# Side-chain changes in a minibinder against bacterial glutathione peroxidase

The target is a bacterial glutathione peroxidase.

Target sequence: MSELYKIDVEQSNGSQQSMMDYEGKVLLIVNTASKCGFTSQFEGLQHLYEKYENDGFEILGFPCDQFMNQEFSEQGEIESFCKLNYGVTFPIYKKVDVKGDDQSNLFQFLTSEKKGFLGGEIKWNFTKFLVDQDGKVIRRYPPQTTPAKIESDLINLIKK

Starting binder sequence: NNLTEDDEQSIKDIIEFIDFYIKLLRLFDKYRKEGDKENAEKVEIQIFETEIIFKFFKEDIKKR

Structure prediction before any mutation:
Amino acid sequence: MSELYKIDVEQSNGSQQSMMDYEGKVLLIVNTASKCGFTSQFEGLQHLYEKYENDGFEILGFPCDQFMNQEFSEQGEIESFCKLNYGVTFPIYKKVDVKGDDQSNLFQFLTSEKKGFLGGEIKWNFTKFLVDQDGKVIRRYPPQTTPAKIESDLINLIKK
Amino acid sequence: NNLTEDDEQSIKDIIEFIDFYIKLLRLFDKYRKEGDKENAEKVEIQIFETEIIFKFFKEDIKKR
């Protein structure tokens, strides 16, 4: 059993959720920000989700304000922004730290399993981690890689 | 030559990053010449953020 499934995450309403709930699914885990220049990536993420959500695929959005404070302070504003502006229907979790002394246990696991280009620390908003059905981190994508470019890797996990 | 899949992917990510940056510069010039202020400003923000990301990559190189 992957160490991933022993990790708890905090839902937007403050309730705890075990990553075990996602056992058997392919996951795309993304640190997000509502005020970032890359926010158009929410559209690409939603498109992937709509296309593959019934094929055992989930997208998990983790808001973060550590990169130039580009996220709302209030959790309700984060959820409203994503839903109203981009029609997001995949889960948006409570805002977390993805680096530093208060790094969430999830992002500590993800970055320890996959180091990015030239280091392990997350560098910006919209860093993405693809996780297979057994909780293995398959690939990390830097911020500039659009959701559309991830689709072929996703298909390889879902269909073969 | 013994490049790993991780090494090959890192090279592809660098090329993609450079290509992305060049495309933003060209797109900014296009919108500026067309007088499309709204889209030019959106692209300018992306250029600025991409340059910040590049600085973080440079800092990691110095640590290695």

Every structure and outcome here comes from computation, and none is measured in an experiment.

## Step 1: F57V

Predicted affinity increases with F57V, in the binder's second helix. The phenylalanine lies against target F117 and K123. Valine keeps both contacts and adds target L118, which binder I14 now reaches too. A smaller hydrophobic side chain may let this target loop settle closer to both helices. The variant becomes the working design.

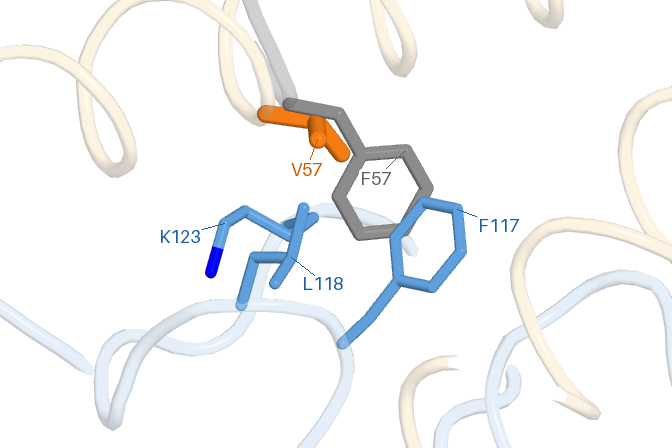
F57V beside target F117, L118 and K123, with the old side chain gray, the new one orange and target residues blue. Throughout, dashed lines are the polar contacts of just the one model drawn; only those that persist from model to model count as bonds in the text.

## Step 2: D13E+E49R

Combining D13E in the first helix with E49R in the second gives far lower predicted affinity. In the working design, D13 meets target F117, P142 and Q144, while binder E49 hydrogen-bonds to the target's G37 backbone and Q70. The variant cannot be placed reliably on the target, and this step alone cannot divide the blame. Neither change is kept.

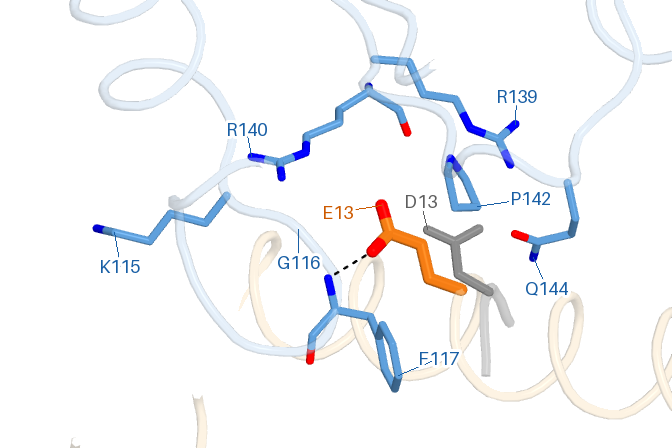
D13E with nearby target residues, including F117, P142 and Q144.

## Step 3: D13L

D13L is predicted to destabilize the complex severely. Leucine still touches target F117 and P142, but the backbone hydrogen bond to target Q144 disappears, as does the bond from binder E16 to target T145. The short, polar aspartate probably helps seat the first helix where these bonds can form. D13 stays.

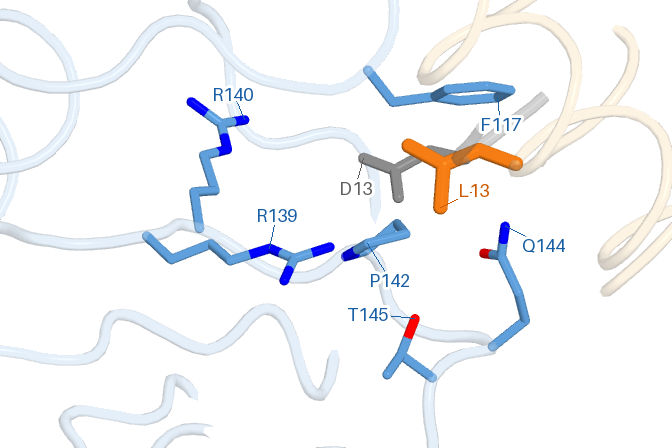
D13L among target residues including F117, P142, Q144 and T145.

## Step 4: D60Y

The calculation disfavors D60Y, near the end of the second helix. Aspartate forms a salt bridge with target K123 and touches target G119, whereas tyrosine only grazes target F117. Binder I14, F56 and V57 also lose contacts. The neutral ring appears to offer little in exchange for the charge pair, and the change is dropped.

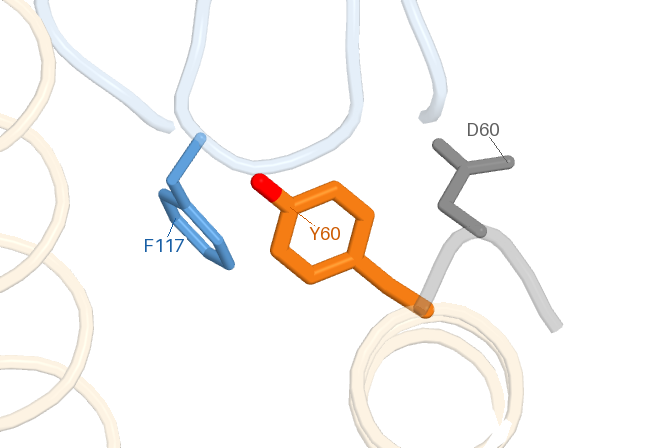
D60Y near target F117, with the old binder superimposed on the new pose.

## Step 5: D60R

Predicted affinity is also lower with D60R. Binder D60 sits close to the like-charged target E121, so a positive side chain might seem suitable. Yet arginine rests against target L118 without pairing with E121, and the binder loses the same neighboring contacts as with tyrosine. The attraction to target K123 seems to outweigh the nearby repulsion, so aspartate remains.

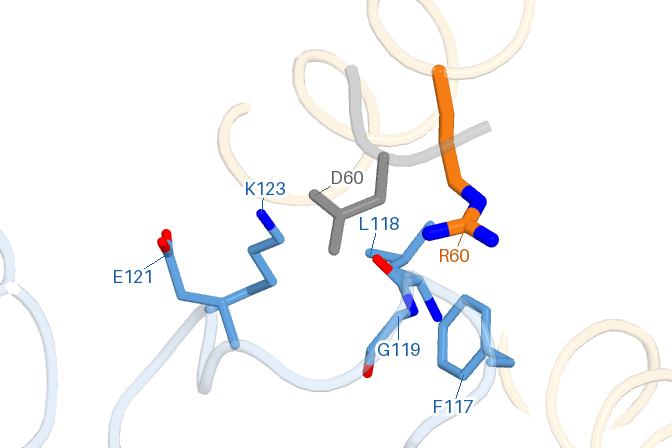
D60R with target F117, L118, G119, E121 and K123.

## Step 6: E49R

On its own, E49R is predicted to impair binding greatly. Glutamate lies against target W124 and hydrogen-bonds to target Q70 and the backbone of G37. With arginine, no dependable binding arrangement emerges. A longer, positive hydrogen-bond donor probably cannot replace an acceptor here. The change is rejected, and it could account for step 2 by itself, leaving the effect of D13E unknown.

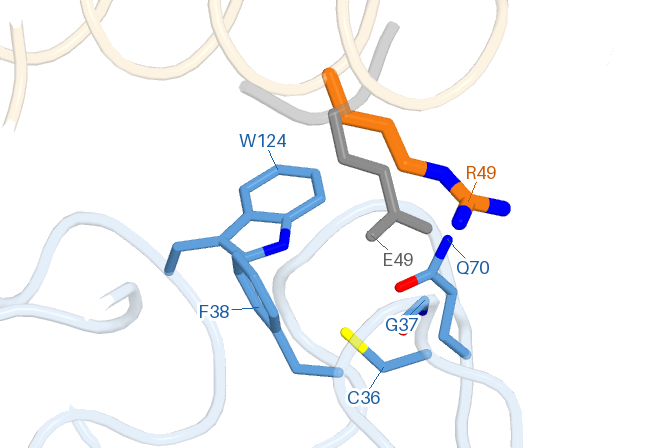
E49R beside target C36, G37, F38, Q70 and W124.

## Step 7: F17L

F17L, in the first helix, is predicted to stabilize the complex. Leucine touches target F117 and Q144 just as phenylalanine does. Elsewhere, binder I53 gains contact with target F117, while binder V57 loses target K123. The smaller side chain may leave the target's F117 ring more room between the helices. L17 joins the working design.

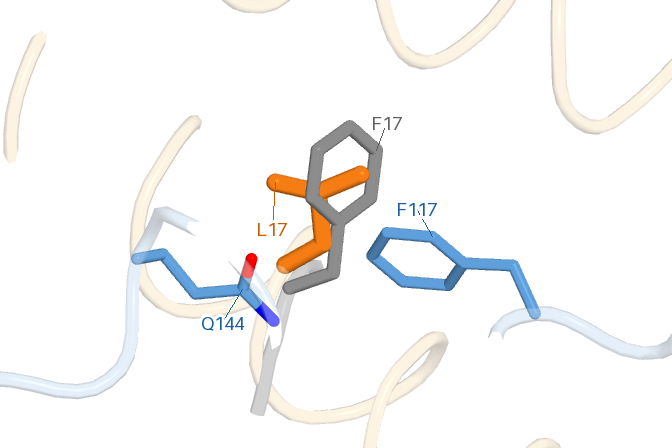
F17L next to target F117 and Q144.

## Step 8: S10R+T50W

Predicted affinity decreases sharply with S10R+T50W. In the first helix, binder S10 hydrogen-bonds to the backbone of target F117 and L118. In the second, binder T50 only brushes target F38. Both replacements are much larger and could crowd the interface, but the variant has no trustworthy pose to show which matters. Both are discarded.

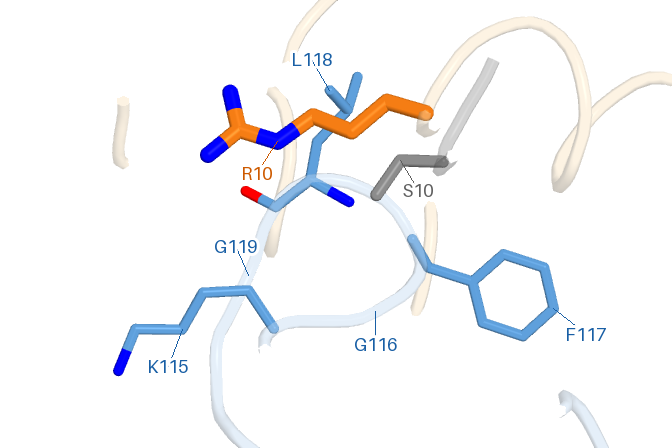
S10R beside target K115 through G119, with the variant superimposed on the earlier design's pose.

## Step 9: F56W

F56W, in the second helix, leaves predicted affinity about the same. Tryptophan preserves the contacts with target K123 and W124 and reaches target F67, while binder E49 loses contact with target C36. The gain and loss may offset each other. The working design keeps F56.

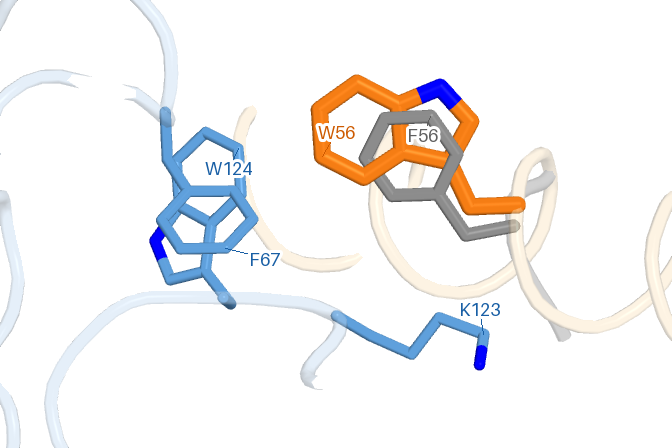
F56W with target F67, K123 and W124.

## Step 10: I53L

I53L is predicted to impair binding. From the second helix, isoleucine reaches a hydrophobic cluster of target F38, F117, W124 and P143. Leucine retains only P143 of these and adds target K123, while binder D7 and R64 lose their interactions with target L118. Since the two side chains are the same size, the position of the branch probably decides the fit. I53 is retained.

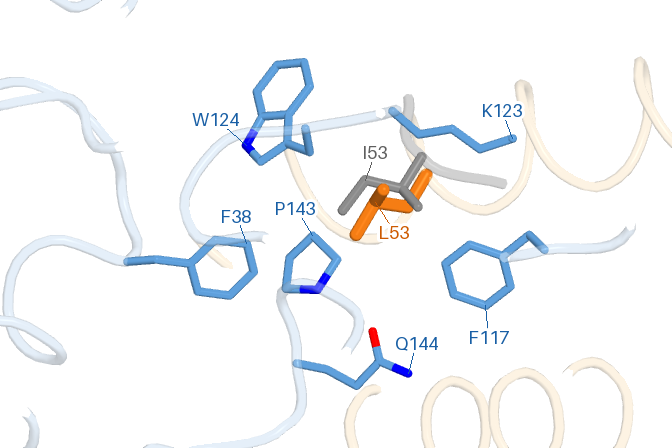
I53L among target residues including F38, F117, K123, W124 and P143.

## Step 11: D60Y

Repeated on the working design that now carries L17, D60Y again lowers predicted affinity. The salt bridge to target K123 gives way to a glancing touch on target F117, and binder D6 loses its hold on target K114 and K115. The same result in both backgrounds supports a role for the charge pair. D60 stays.

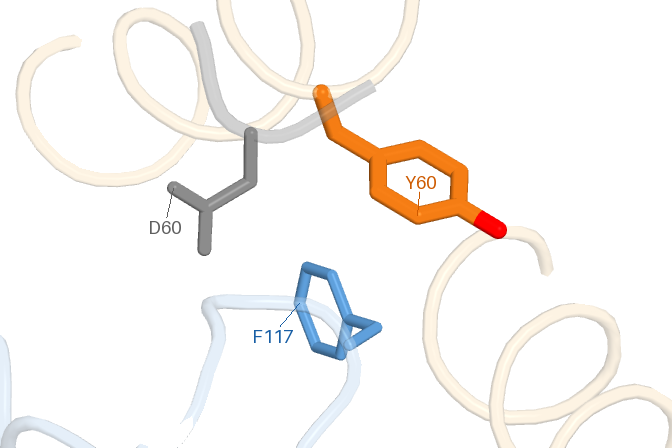
D60Y and target F117, with the old binder overlaid on the new pose.

## Step 12: S10N+V57T

S10N+V57T is disfavored by the calculation. Asparagine touches target F117 but lacks serine's hydrogen bonds to the loop backbone, and binder D6 and D7 lose contacts with that loop. Threonine keeps valine's contact with target F117, though it brings a hydroxyl to a hydrophobic site. Either change could be responsible, and neither is carried forward.

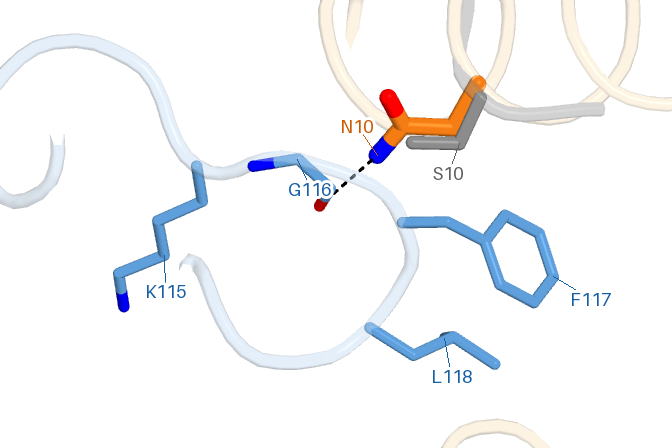
S10N alongside target K115, G116, F117 and L118.

## Step 13: I45Q+Q46L

Predicted affinity is higher with I45Q+Q46L, at adjacent positions in the second helix. Where isoleucine hardly reaches target G37, glutamine rests against it and hydrogen-bonds to the backbone of target K35. At binder position 46, leucine gives up a hydrogen bond to the G37 backbone but stays against that residue and adds target F38.

The pair plausibly matches the surface better, with a polar group by exposed backbone and a hydrophobic group by an aromatic ring. Neither change can be credited alone, and both enter the working design.

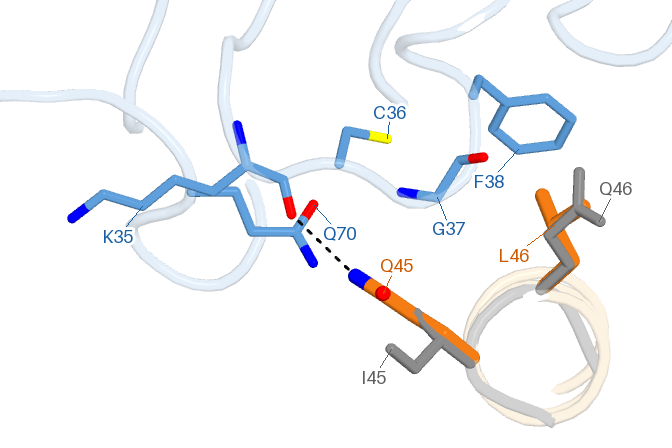
I45Q+Q46L with target K35, C36, G37, F38 and Q70.

## Step 14: S10V+Q45T

Together, S10V and Q45T are predicted to destabilize the complex. Valine touches target L118 but has no hydroxyl to bond with the loop backbone. Threonine, shorter than glutamine, loses the bond to target K35 and scarcely meets target G37. Binder D6 also parts from target K114 and K115. Contacts gained by binder E16 and I53 apparently do not compensate, and the pair is set aside.

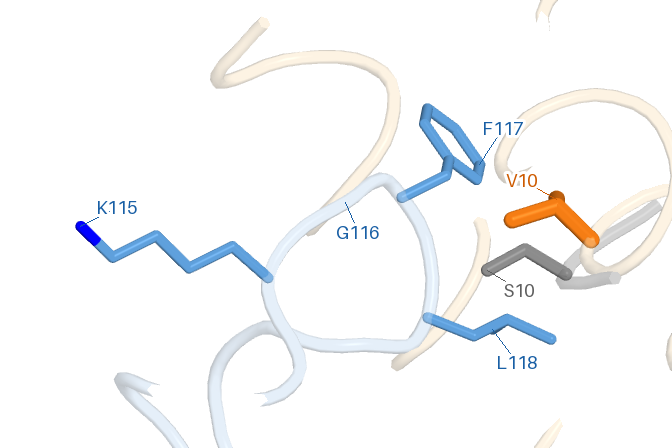
S10V near target K115, G116, F117 and L118.

## Step 15: S10K

With S10K alone, predicted affinity decreases. Lysine lies along target G116 and F117 without serine's hydrogen bonds, and binder D6 again loses its salt bridge to target K114 and its bond to the K115 backbone. This isolates position 10 and suggests that a small hydroxyl side chain suits the loop, consistent with the paired changes to arginine, asparagine and valine. S10 remains.

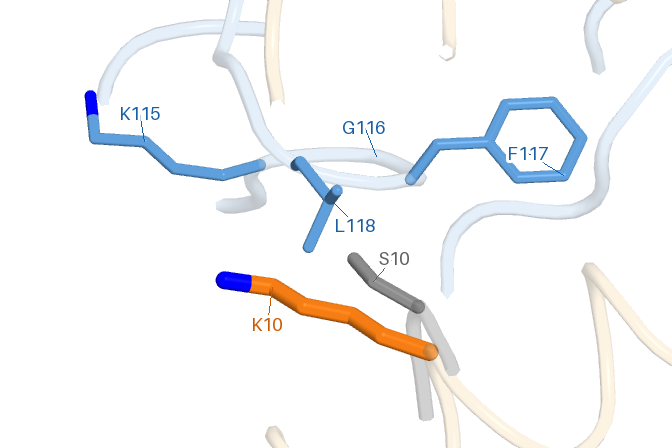
S10K beside target K115, G116, F117 and L118.

## Step 16: F20H+R64N

The calculation disfavors F20H+R64N. In the first helix, histidine keeps phenylalanine's contact with target Q144 but loses target F38. At the binder's tail, asparagine lacks arginine's hydrogen bond to the backbone of target L118. Either loss may explain the result, despite a new salt bridge from binder K63 to target E121. The working design is unchanged.

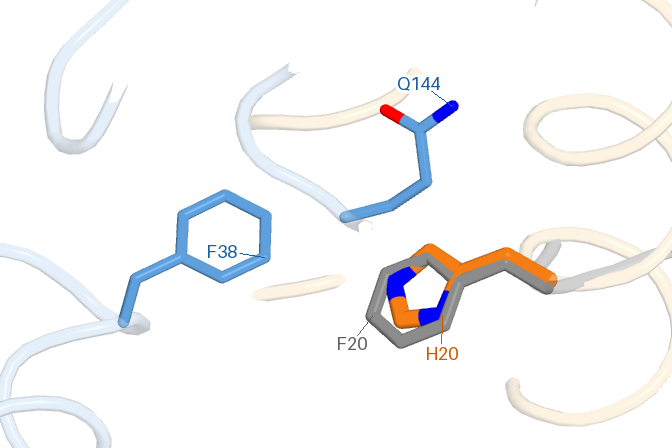
F20H with target F38 and Q144.

## Step 17: F56L

Predicted affinity is essentially unchanged by F56L. Leucine stays against target K123 but no longer touches target W124. Taken with the tryptophan variant, this suggests that binder position 56 accepts hydrophobic side chains of different sizes. The change is not adopted.

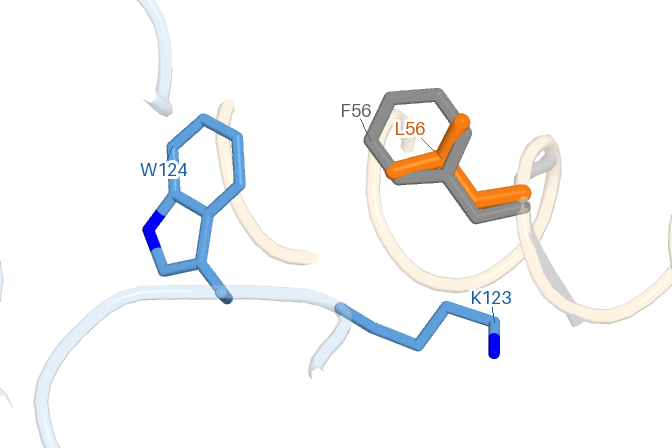
F56L next to target K123 and W124.

## Step 18: E44K

The calculation is about neutral toward E44K, in the second helix. Neither glutamate nor lysine makes a lasting contact with the target, which probably explains why reversing the charge matters so little. E44 is kept.

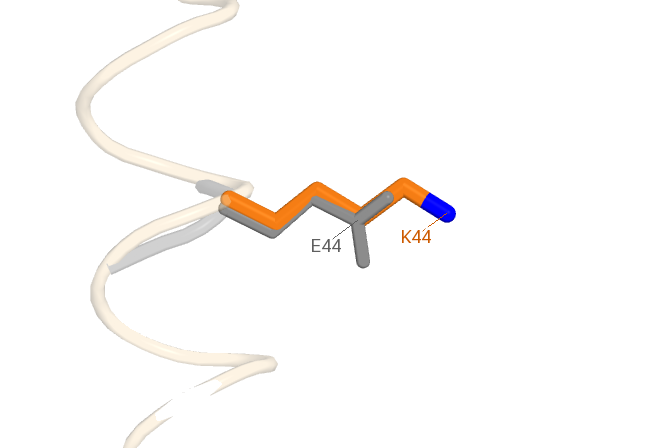
E44K, with no target residue close enough to be drawn.

## The final design: F17L+I45Q+Q46L+F57V

The best design of the series carries the changes from steps 1, 7 and 13. Its predicted affinity is far higher than that of the starting binder, and its interface is modelled with confidence.

Final sequence: NNLTEDDEQSIKDIIELIDFYIKLLRLFDKYRKEGDKENAEKVEQLIFETEIIFKFVKEDIKKR

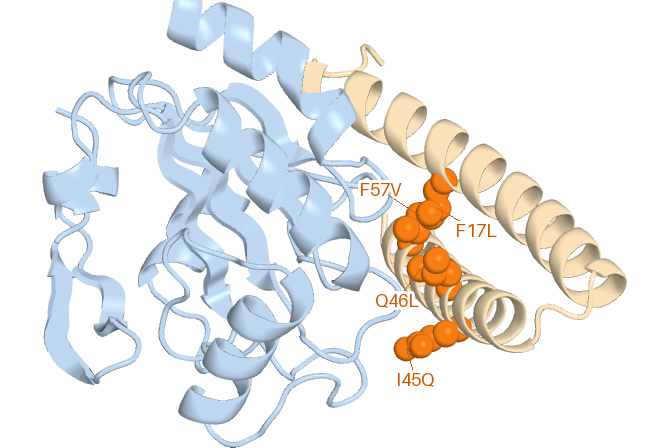
The whole final complex, with the target pale blue, the binder pale orange and side chains that differ from the start shown as orange spheres.

## What this target wants from a binder

The predictions favor hydrophobic side chains of moderate size around target F117. Leucine at binder position 17 and valine at 57 each do better than phenylalanine, and isoleucine at 53 does better than leucine. Near target K35, G37 and F38, binder Q45 and L46 are favored as a pair. Binder F20 also meets target F38, although its contribution is not isolated.

Around these contacts, the predictions favor specific polar residues on the binder: a small hydroxyl at 10 for the backbone of target F117 and L118, aspartate at 13 beside target P142 and Q144, glutamate at 49 for target G37 and Q70, and aspartate at 60 for target K123.

The single changes most strongly disfavored are leucine at 13 and arginine at 49. Giving up the salt bridge at 60 or the serine at 10 is also predicted to weaken binding. There appears to be more freedom at binder position 56, which tolerates leucine or tryptophan, and at 44, which tolerates either charge.